Editing a nanobody against ribonuclease P protein component 4

The target is ribonuclease P protein component 4 from a Candidatus Woesearchaeota archaeon, a subunit of the enzyme that trims precursor tRNAs. The site spans helices, strands and the C-terminal tail.

Target sequence: MVKKYINKLKQKKTALERIDELFKKAKESFNKEPKLSNRHAQLARRIAMKYKVKIPAEFKRRICKNCHAYLVPGRNCRVRTRKGHMVYYCLSCKGFMRVGYKAKL

Starting nanobody: QVQLVESGGGLVQAGGSLRLSCAASGSDSRILRMGWYRQAPGKQRDFLAVITIDGGTNYADSVKGRFTISRDNAKNTAYLQMNSLKVEDTAVYYCAARAPSPLFRIYWGQGTQVTVSS

The predicted pose of the binder on its target:
């Protein structure tokens, strides 16, 4: 009932905090342990799916949709601005992600 | 926690220009998006512009071509260049930022007054 609903909200808040922490760790480990960065990003994605929470767009753009590698623009990923959208090119798998930027804050 | 401090507001004649700055500081320096809103007396807070960490931008139709948002990621600072200012641009201008901690919330600055005289 109400208690069960409140527990689900707490689980989703905890999941978001874990997702944030995992992306922080993925960024921190990229230079020395890039495979660990991939693992952290993949765990964050799995947590988001399990608890049905939406990963913020900026974090989603750090995961290649094709090969799931953790992406660092200027390193293993190129980013280009196009009219009305951005294009992310993964150097690991040669895949493209096209993303609109009509969002507000 | 993130703190946002706006600067650059003031009085300017119509047709003039101003550049607003917003410096972000605090324990979490990961600023995903930075943006500008404004609020005239008796009106709702209106979206003006946003810039993402990767450089994507979006503008409200009312300011396209006159206002330009930019950011310096090393300084965690966003800028709003406002050209061809009109009397109706008079408002309190607020910096906003979305940061991951906690819960990907939005942080707001205290606001800076911009007054455009004819």
């Amino acid at each position: 009932m109400v208690k069960k609903y409140i527990n689900k909200l707490k689980q989703k808040k905890t999941a978001l905090e874990r997702i944030d922490e995992l992306f922080k760790k993925a960024k921190e480990s990229f230079n020395k342990e890039p495979k660990l960065s991939n693992r952290h990003a993949q765990l964050a994605r799995r947590i988001a799916m399990k608890y049905k929470v939406k990963i913020p767009a900026e974090f989603k753009r750090r995961i290649c949709k094709n090969c799931h590698a953790y992406l660092v623009p200027g390193r293993n990923c190129r980013v280009r601005t196009r009219k009305g959208h951005m294009v992310y090119y993964c150097l690991s798998c040669k895949g493209f992600m096209r993303v609109g930027y009509k969002a507000k804050l | 926690q993130v703190q946002l401090v706006e600067s650059g507001g003031g009085l300017v004649q119509a047709g003039g220009s101003l550049r607003l700055s917003c410096a972000a500081s605090g324990s979490d320096s990961r600023i995903l998006r930075m943006g500008w809103y404004r609020q005239a007396p008796g009106k709702q807070r209106d979206f003006l512009a946003v810039i993402t960490i990767d450089g994507g931008t979006n503008y409200a139709d009312s300011v396209k071509g006159r206002f330009t948002i930019s950011r310096d990621n090393a300084k965690n600072t966003a800028y709003l260049q406002m050209n061809s200012l009109k009397v109706e641009d008079t408002a309190v201008y607020y910096c906003a930022a979305r940061a991951p901690s906690p819960l990907f919330r939005i942080y707001w600055g205290q606001g800076t007054q911009v007054t455009v005289s004819s």

Residues are numbered sequentially along each chain, not by an antibody scheme, and every edit is to the binder. All structures and binding changes here are computed, not measured.

Do T52K in CDR2 and nearby T57V bring stronger binding than the starting design's? T52 grazes the target's E58 and M86, and T57 its Y101. No, predicted binding weakens greatly, and the mutant has no reliable pose. Lysine may be too long here, or the hydroxyls may matter, but neither edit can be singled out.

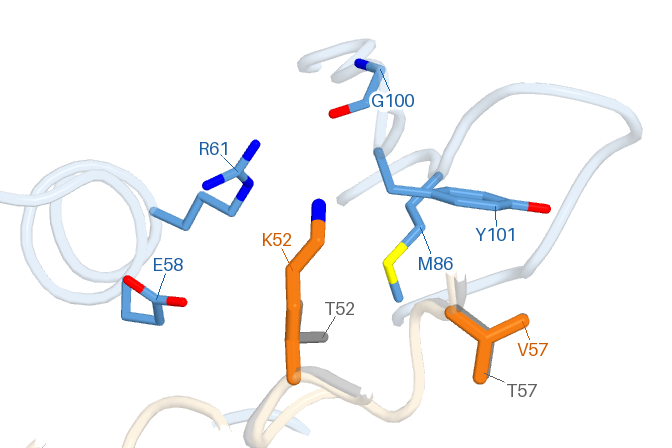
T52K and T57V laid onto the earlier pose near the target's E58, M86 and Y101, with old side chains gray, new ones orange and target residues blue. Here and below, any dashes link polar atoms that lie close in one sampled model; the text follows the consensus of the predictions, so the two can differ.

Is P102L better, worse or a tie? This CDR3 proline has no steady target contact. The prediction is worse, with an uncertain pose. Contacts do not explain it, though proline's rigid ring may shape the loop.

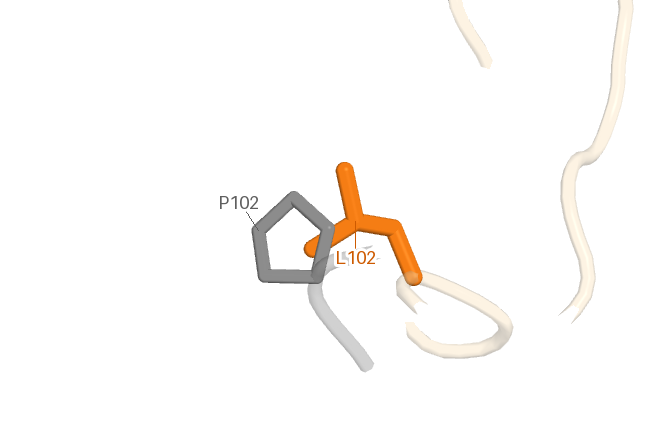
P102L laid onto the earlier pose, with no target residue close enough to draw.

Do G35P and L103P improve binding, or are they a liability? G35 in CDR1 brushes the target's L105, and L103 in CDR3 rests against its K13 and E17. The pair is a predicted liability, leaving no dependable pose. Either proline could strain the backbone.

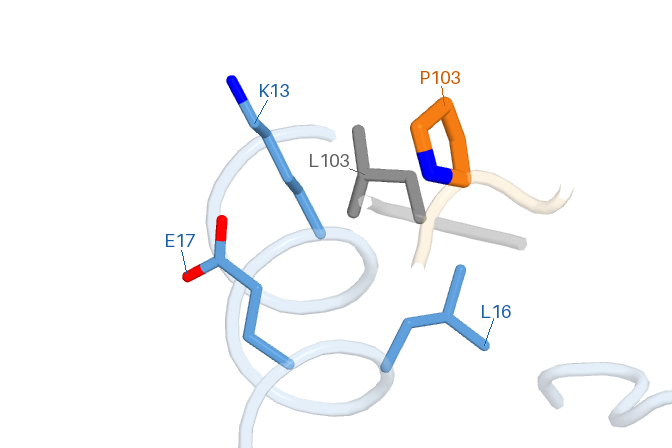
L103P beside the target's K13, L16 and E17.

Does combining V50F and F104N strengthen binding? V50 in CDR2 lies against the target's K104 and L105, while F104 in CDR3 covers its L16, D20, P56 and F59. No, modelled binding is far weaker, and no convincing pose emerges. Phenylalanine may crowd the tail, or polar asparagine may suit the largely oily patch poorly.

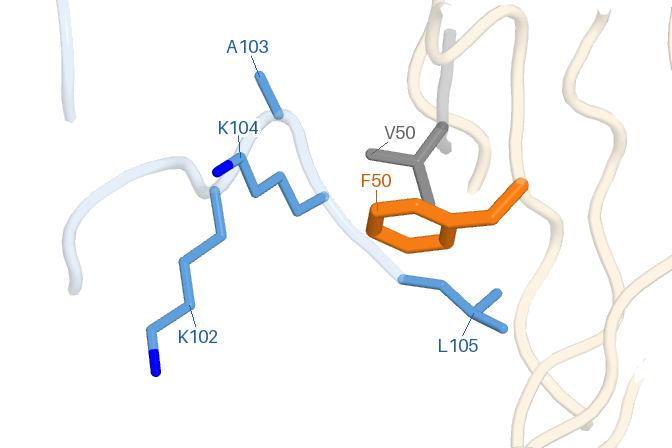
V50F beside the target's K102, A103, K104 and L105.

How does P100N rate: better, worse or tied? P100 in CDR3 sits against the target's D20 and F59. It is predicted to be far worse, without a trustworthy pose. A polar amide is probably a poor partner for that aromatic ring.

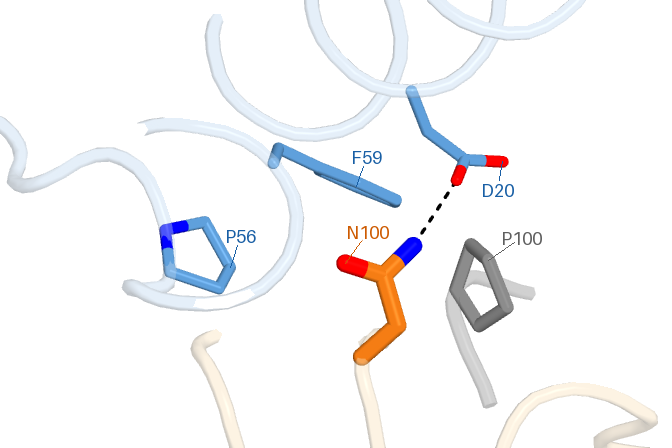
P100N beside the target's D20, P56 and F59.

Is R30S a help or a liability? R30 in CDR1 forms a salt bridge with the target's D20 and leans on its K24. It improves predicted binding and becomes the best design so far. S30 makes both backbone and side-chain hydrogen bonds with D20. The binder's D28, S29 and S101 gain hydrogen bonds to the target's K24, D20 and E17 respectively, although CDR2 loses its bonds to Y88 and K102. The smaller residue probably lets CDR1 settle closer to the helix, trading one salt bridge for a network.

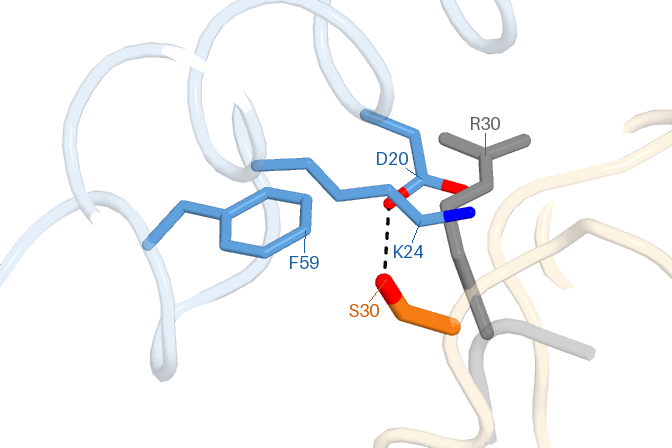
R30S near the target's D20, K24 and F59, with the old binder laid onto the new pose.

Does P100K bind more strongly than this R30S design? The proline it replaces lies by the target's D20. No, predicted binding drops sharply, and the pose is unresolved. Lysine might pair with aspartate, but burying a charge beside the target's L16 and F59 likely costs more.

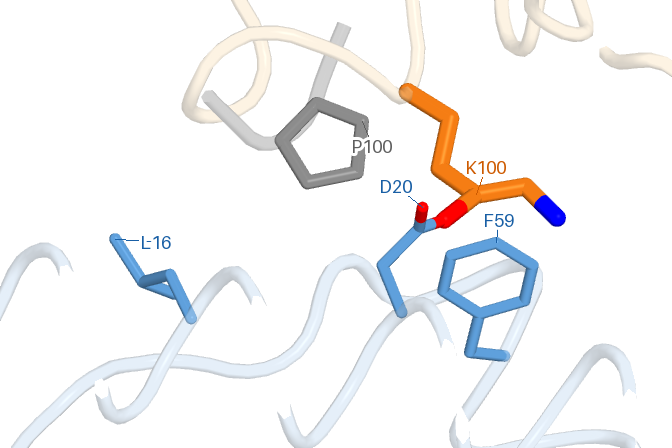
P100K beside the target's L16, D20 and F59.

Would you call G56I better, worse or even? G56 in CDR2 makes no consistent target contact. The prediction is better, and the edit is kept. I56 nestles against the target's R61, M86 and Y101, and the binder's T52 and P100 gain contact with E58 and L16, while its D54 loses a salt bridge to R62. Isoleucine seems to cover nonpolar surface that glycine leaves unused.

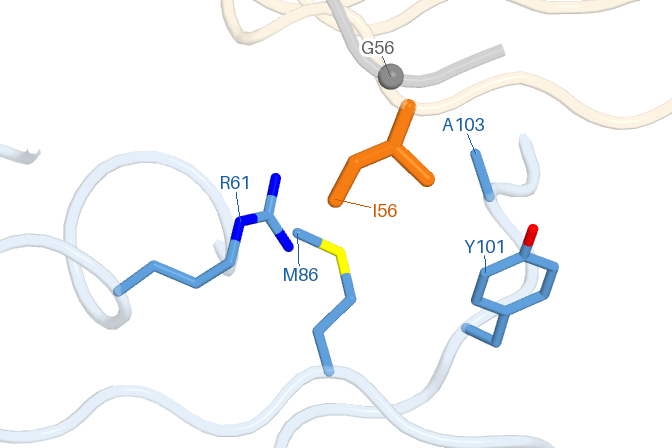
G56I beside the target's R61, M86, Y101 and A103.

Does V50L help or hinder the design carrying R30S and G56I? V50 now touches the target's A103, K104 and L105. Neither; it is computed to be neutral, so valine stays. Leucine meets the same residues, and the binder's N58 loses its packing against A103. The extra carbon apparently adds little.

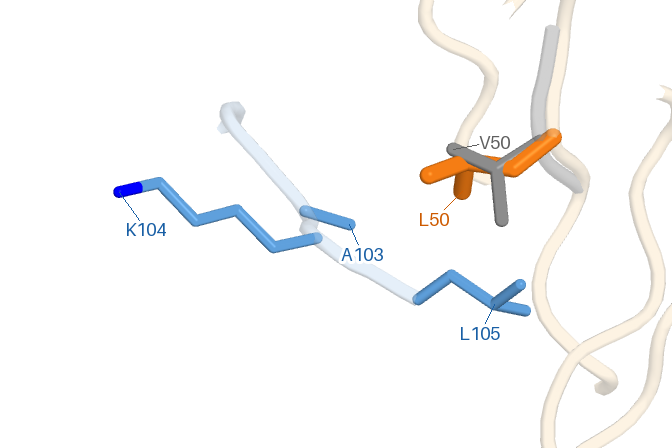
V50L beside the target's A103, K104 and L105.

Does F104I give stronger binding? In the best design so far, F104 rests only on the target's P56. No, predicted binding roughly matches, and the edit is dropped. I104 finds no steady partner, but the binder's L103 takes over P56 and its S101 reaches K13 and L16, while some other contacts lapse. The loop appears to compensate by shifting.

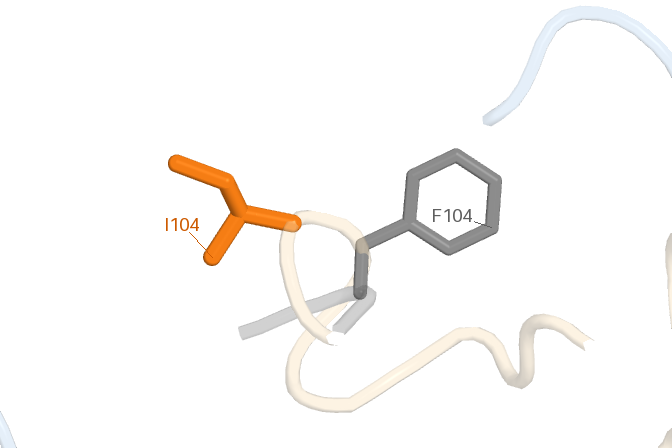
F104I with the old binder laid onto the new pose and no target residue close enough to draw.

Is S29L with P100V better, worse or level? S29 in CDR1 hydrogen-bonds to the target's D20, and P100 contacts its L16 and D20. The mutant is predicted to be far worse. L29 has no stable contact, V100 shifts to the target's P56 and F59, and the hydrogen bonds from the binder's D28 and S30 vanish. Losing the CDR1 network is a plausible cause, though this pair alone cannot assign blame.

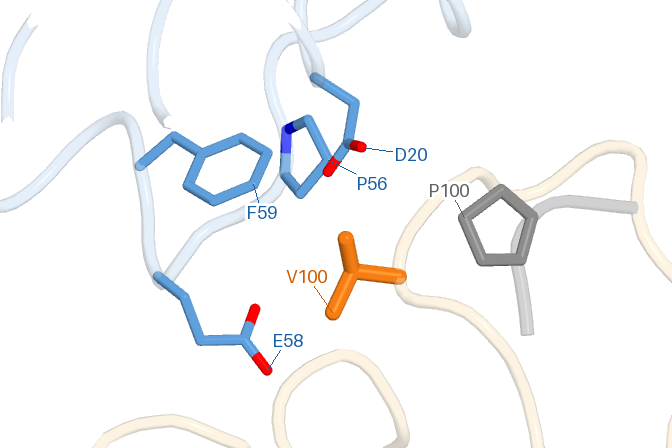
P100V near the target's D20, P56, E58 and F59, with the old binder laid onto the new pose.

Is P100V a gain or a liability when paired with I53L? I53 in CDR2 lies against the target's E58, and P100 again starts on its L16 and D20. The pair improves modelled binding, and both edits carry forward. L53 keeps E58, V100 holds L16 and D20 while adding F59, and the binder's F104 gains L16. Its S29 and S101 lose their hydrogen bonds. Better nonpolar packing may outweigh those losses, but the credit cannot be divided between the edits.

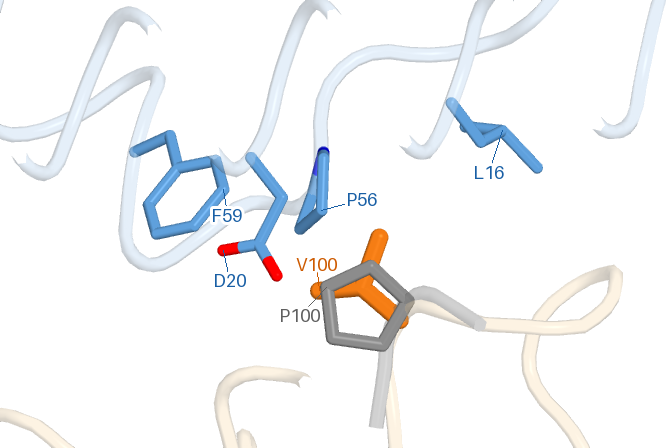
P100V beside the target's L16, D20, P56 and F59.

Does L53R tighten binding further? L53 presses against the target's E58. No, predicted binding weakens. R53 only skims E58 and F59, forming no salt bridge. This position seems to favor compact packing over an opposite charge.

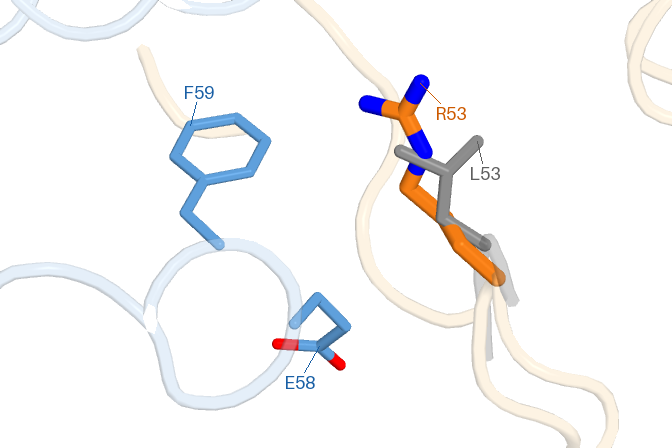
L53R beside the target's E58 and F59.

Does S29N come out ahead, behind or tied? S29 now only brushes the target's D20 and K24. The prediction is a tie, so serine remains. N29 lightly touches both, plus E17. The binder's S101 regains its bond to E17, while its V100 and L103 lose F59 and L9. Another small polar residue appears acceptable here.

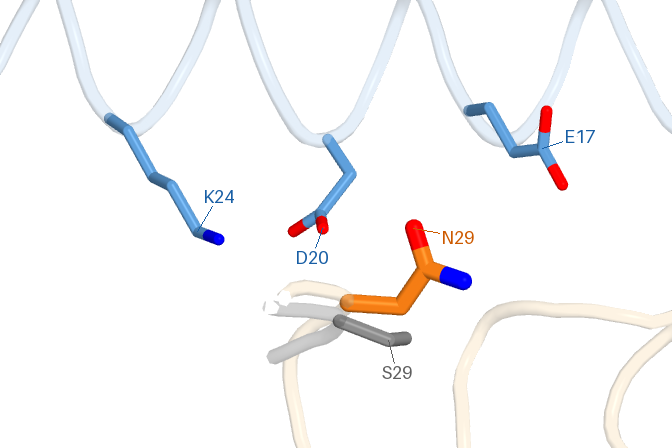
S29N beside the target's E17, D20 and K24.

Is S29I an asset or a liability? It replaces the same serine at the edge of the target's D20 and K24. It is a large predicted liability. I29 makes no lasting contact, and the binder's D28 and S30 lose their hydrogen bonds, just as in the S29L mutant. A bulky hydrophobic residue here probably displaces CDR1, which points to S29L as the trouble in that earlier pair.

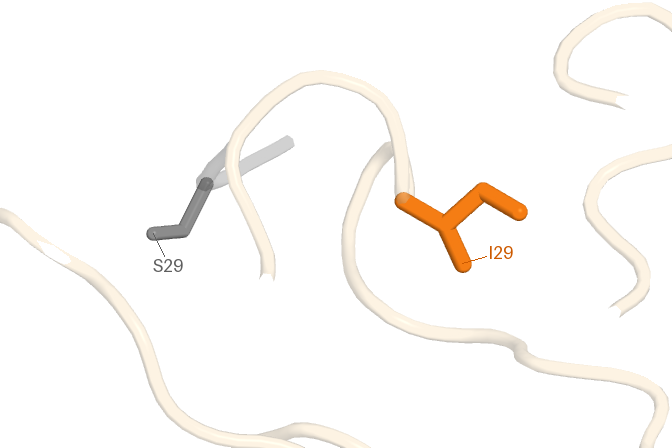
S29I with the old binder laid onto the new pose and no target residue close enough to draw.

Does L103F bring stronger binding? L103 now lies along the target's L9, K12 and K13. No, computed binding is about the same, and leucine is retained. F103 keeps those partners and adds L16, and the binder's S101 bonds to E17 again. The added contacts yield no clear gain, perhaps because leucine already covers this surface adequately.

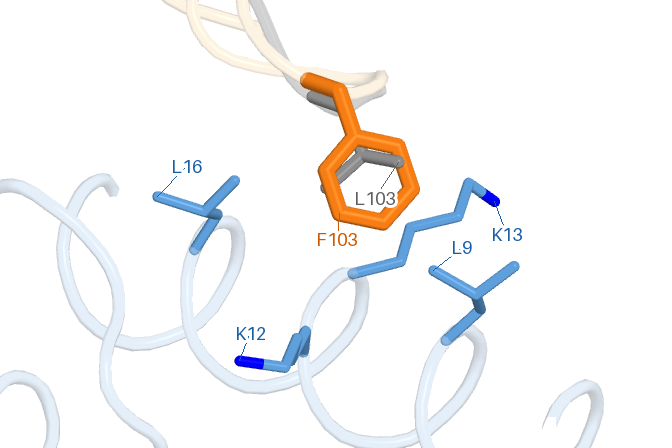
L103F beside the target's L9, K12, K13 and L16.

The best design overall carries R30S, I53L, G56I and P100V. It is predicted to bind far better than the start, with a confidently modelled interface.

Final sequence: QVQLVESGGGLVQAGGSLRLSCAASGSDSSILRMGWYRQAPGKQRDFLAVITLDGITNYADSVKGRFTISRDNAKNTAYLQMNSLKVEDTAVYYCAARAVSPLFRIYWGQGTQVTVSS

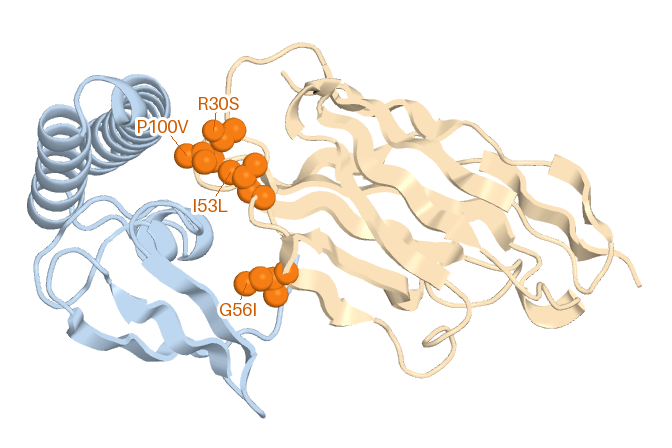
The final complex, with the target pale blue, the binder pale orange and side chains that differ from the start as orange spheres.

What does this target want? At its D20 and K24, the predictions favor a hydrogen-bonding CDR1, with serine at binder position 30 and a small polar residue at 29. They favor compact nonpolar side chains at 100 against the target's L16 and F59, at 53 against its E58, and at 56 against its R61, M86 and Y101. The binder's R33 keeps a salt bridge to E58, and joins Y37, V50, A96, R98 and I106 around the target's terminal L105, though of these only V50 was varied. Binder positions 50, 103 and 104 each tolerate a conservative hydrophobic swap without predicted gain. The predictions argue against bulky hydrophobic residues at 29, asparagine or lysine at 100, arginine at 53 and leucine in place of P102. A nearby acidic residue on the target is not reason enough to offer it a positive charge.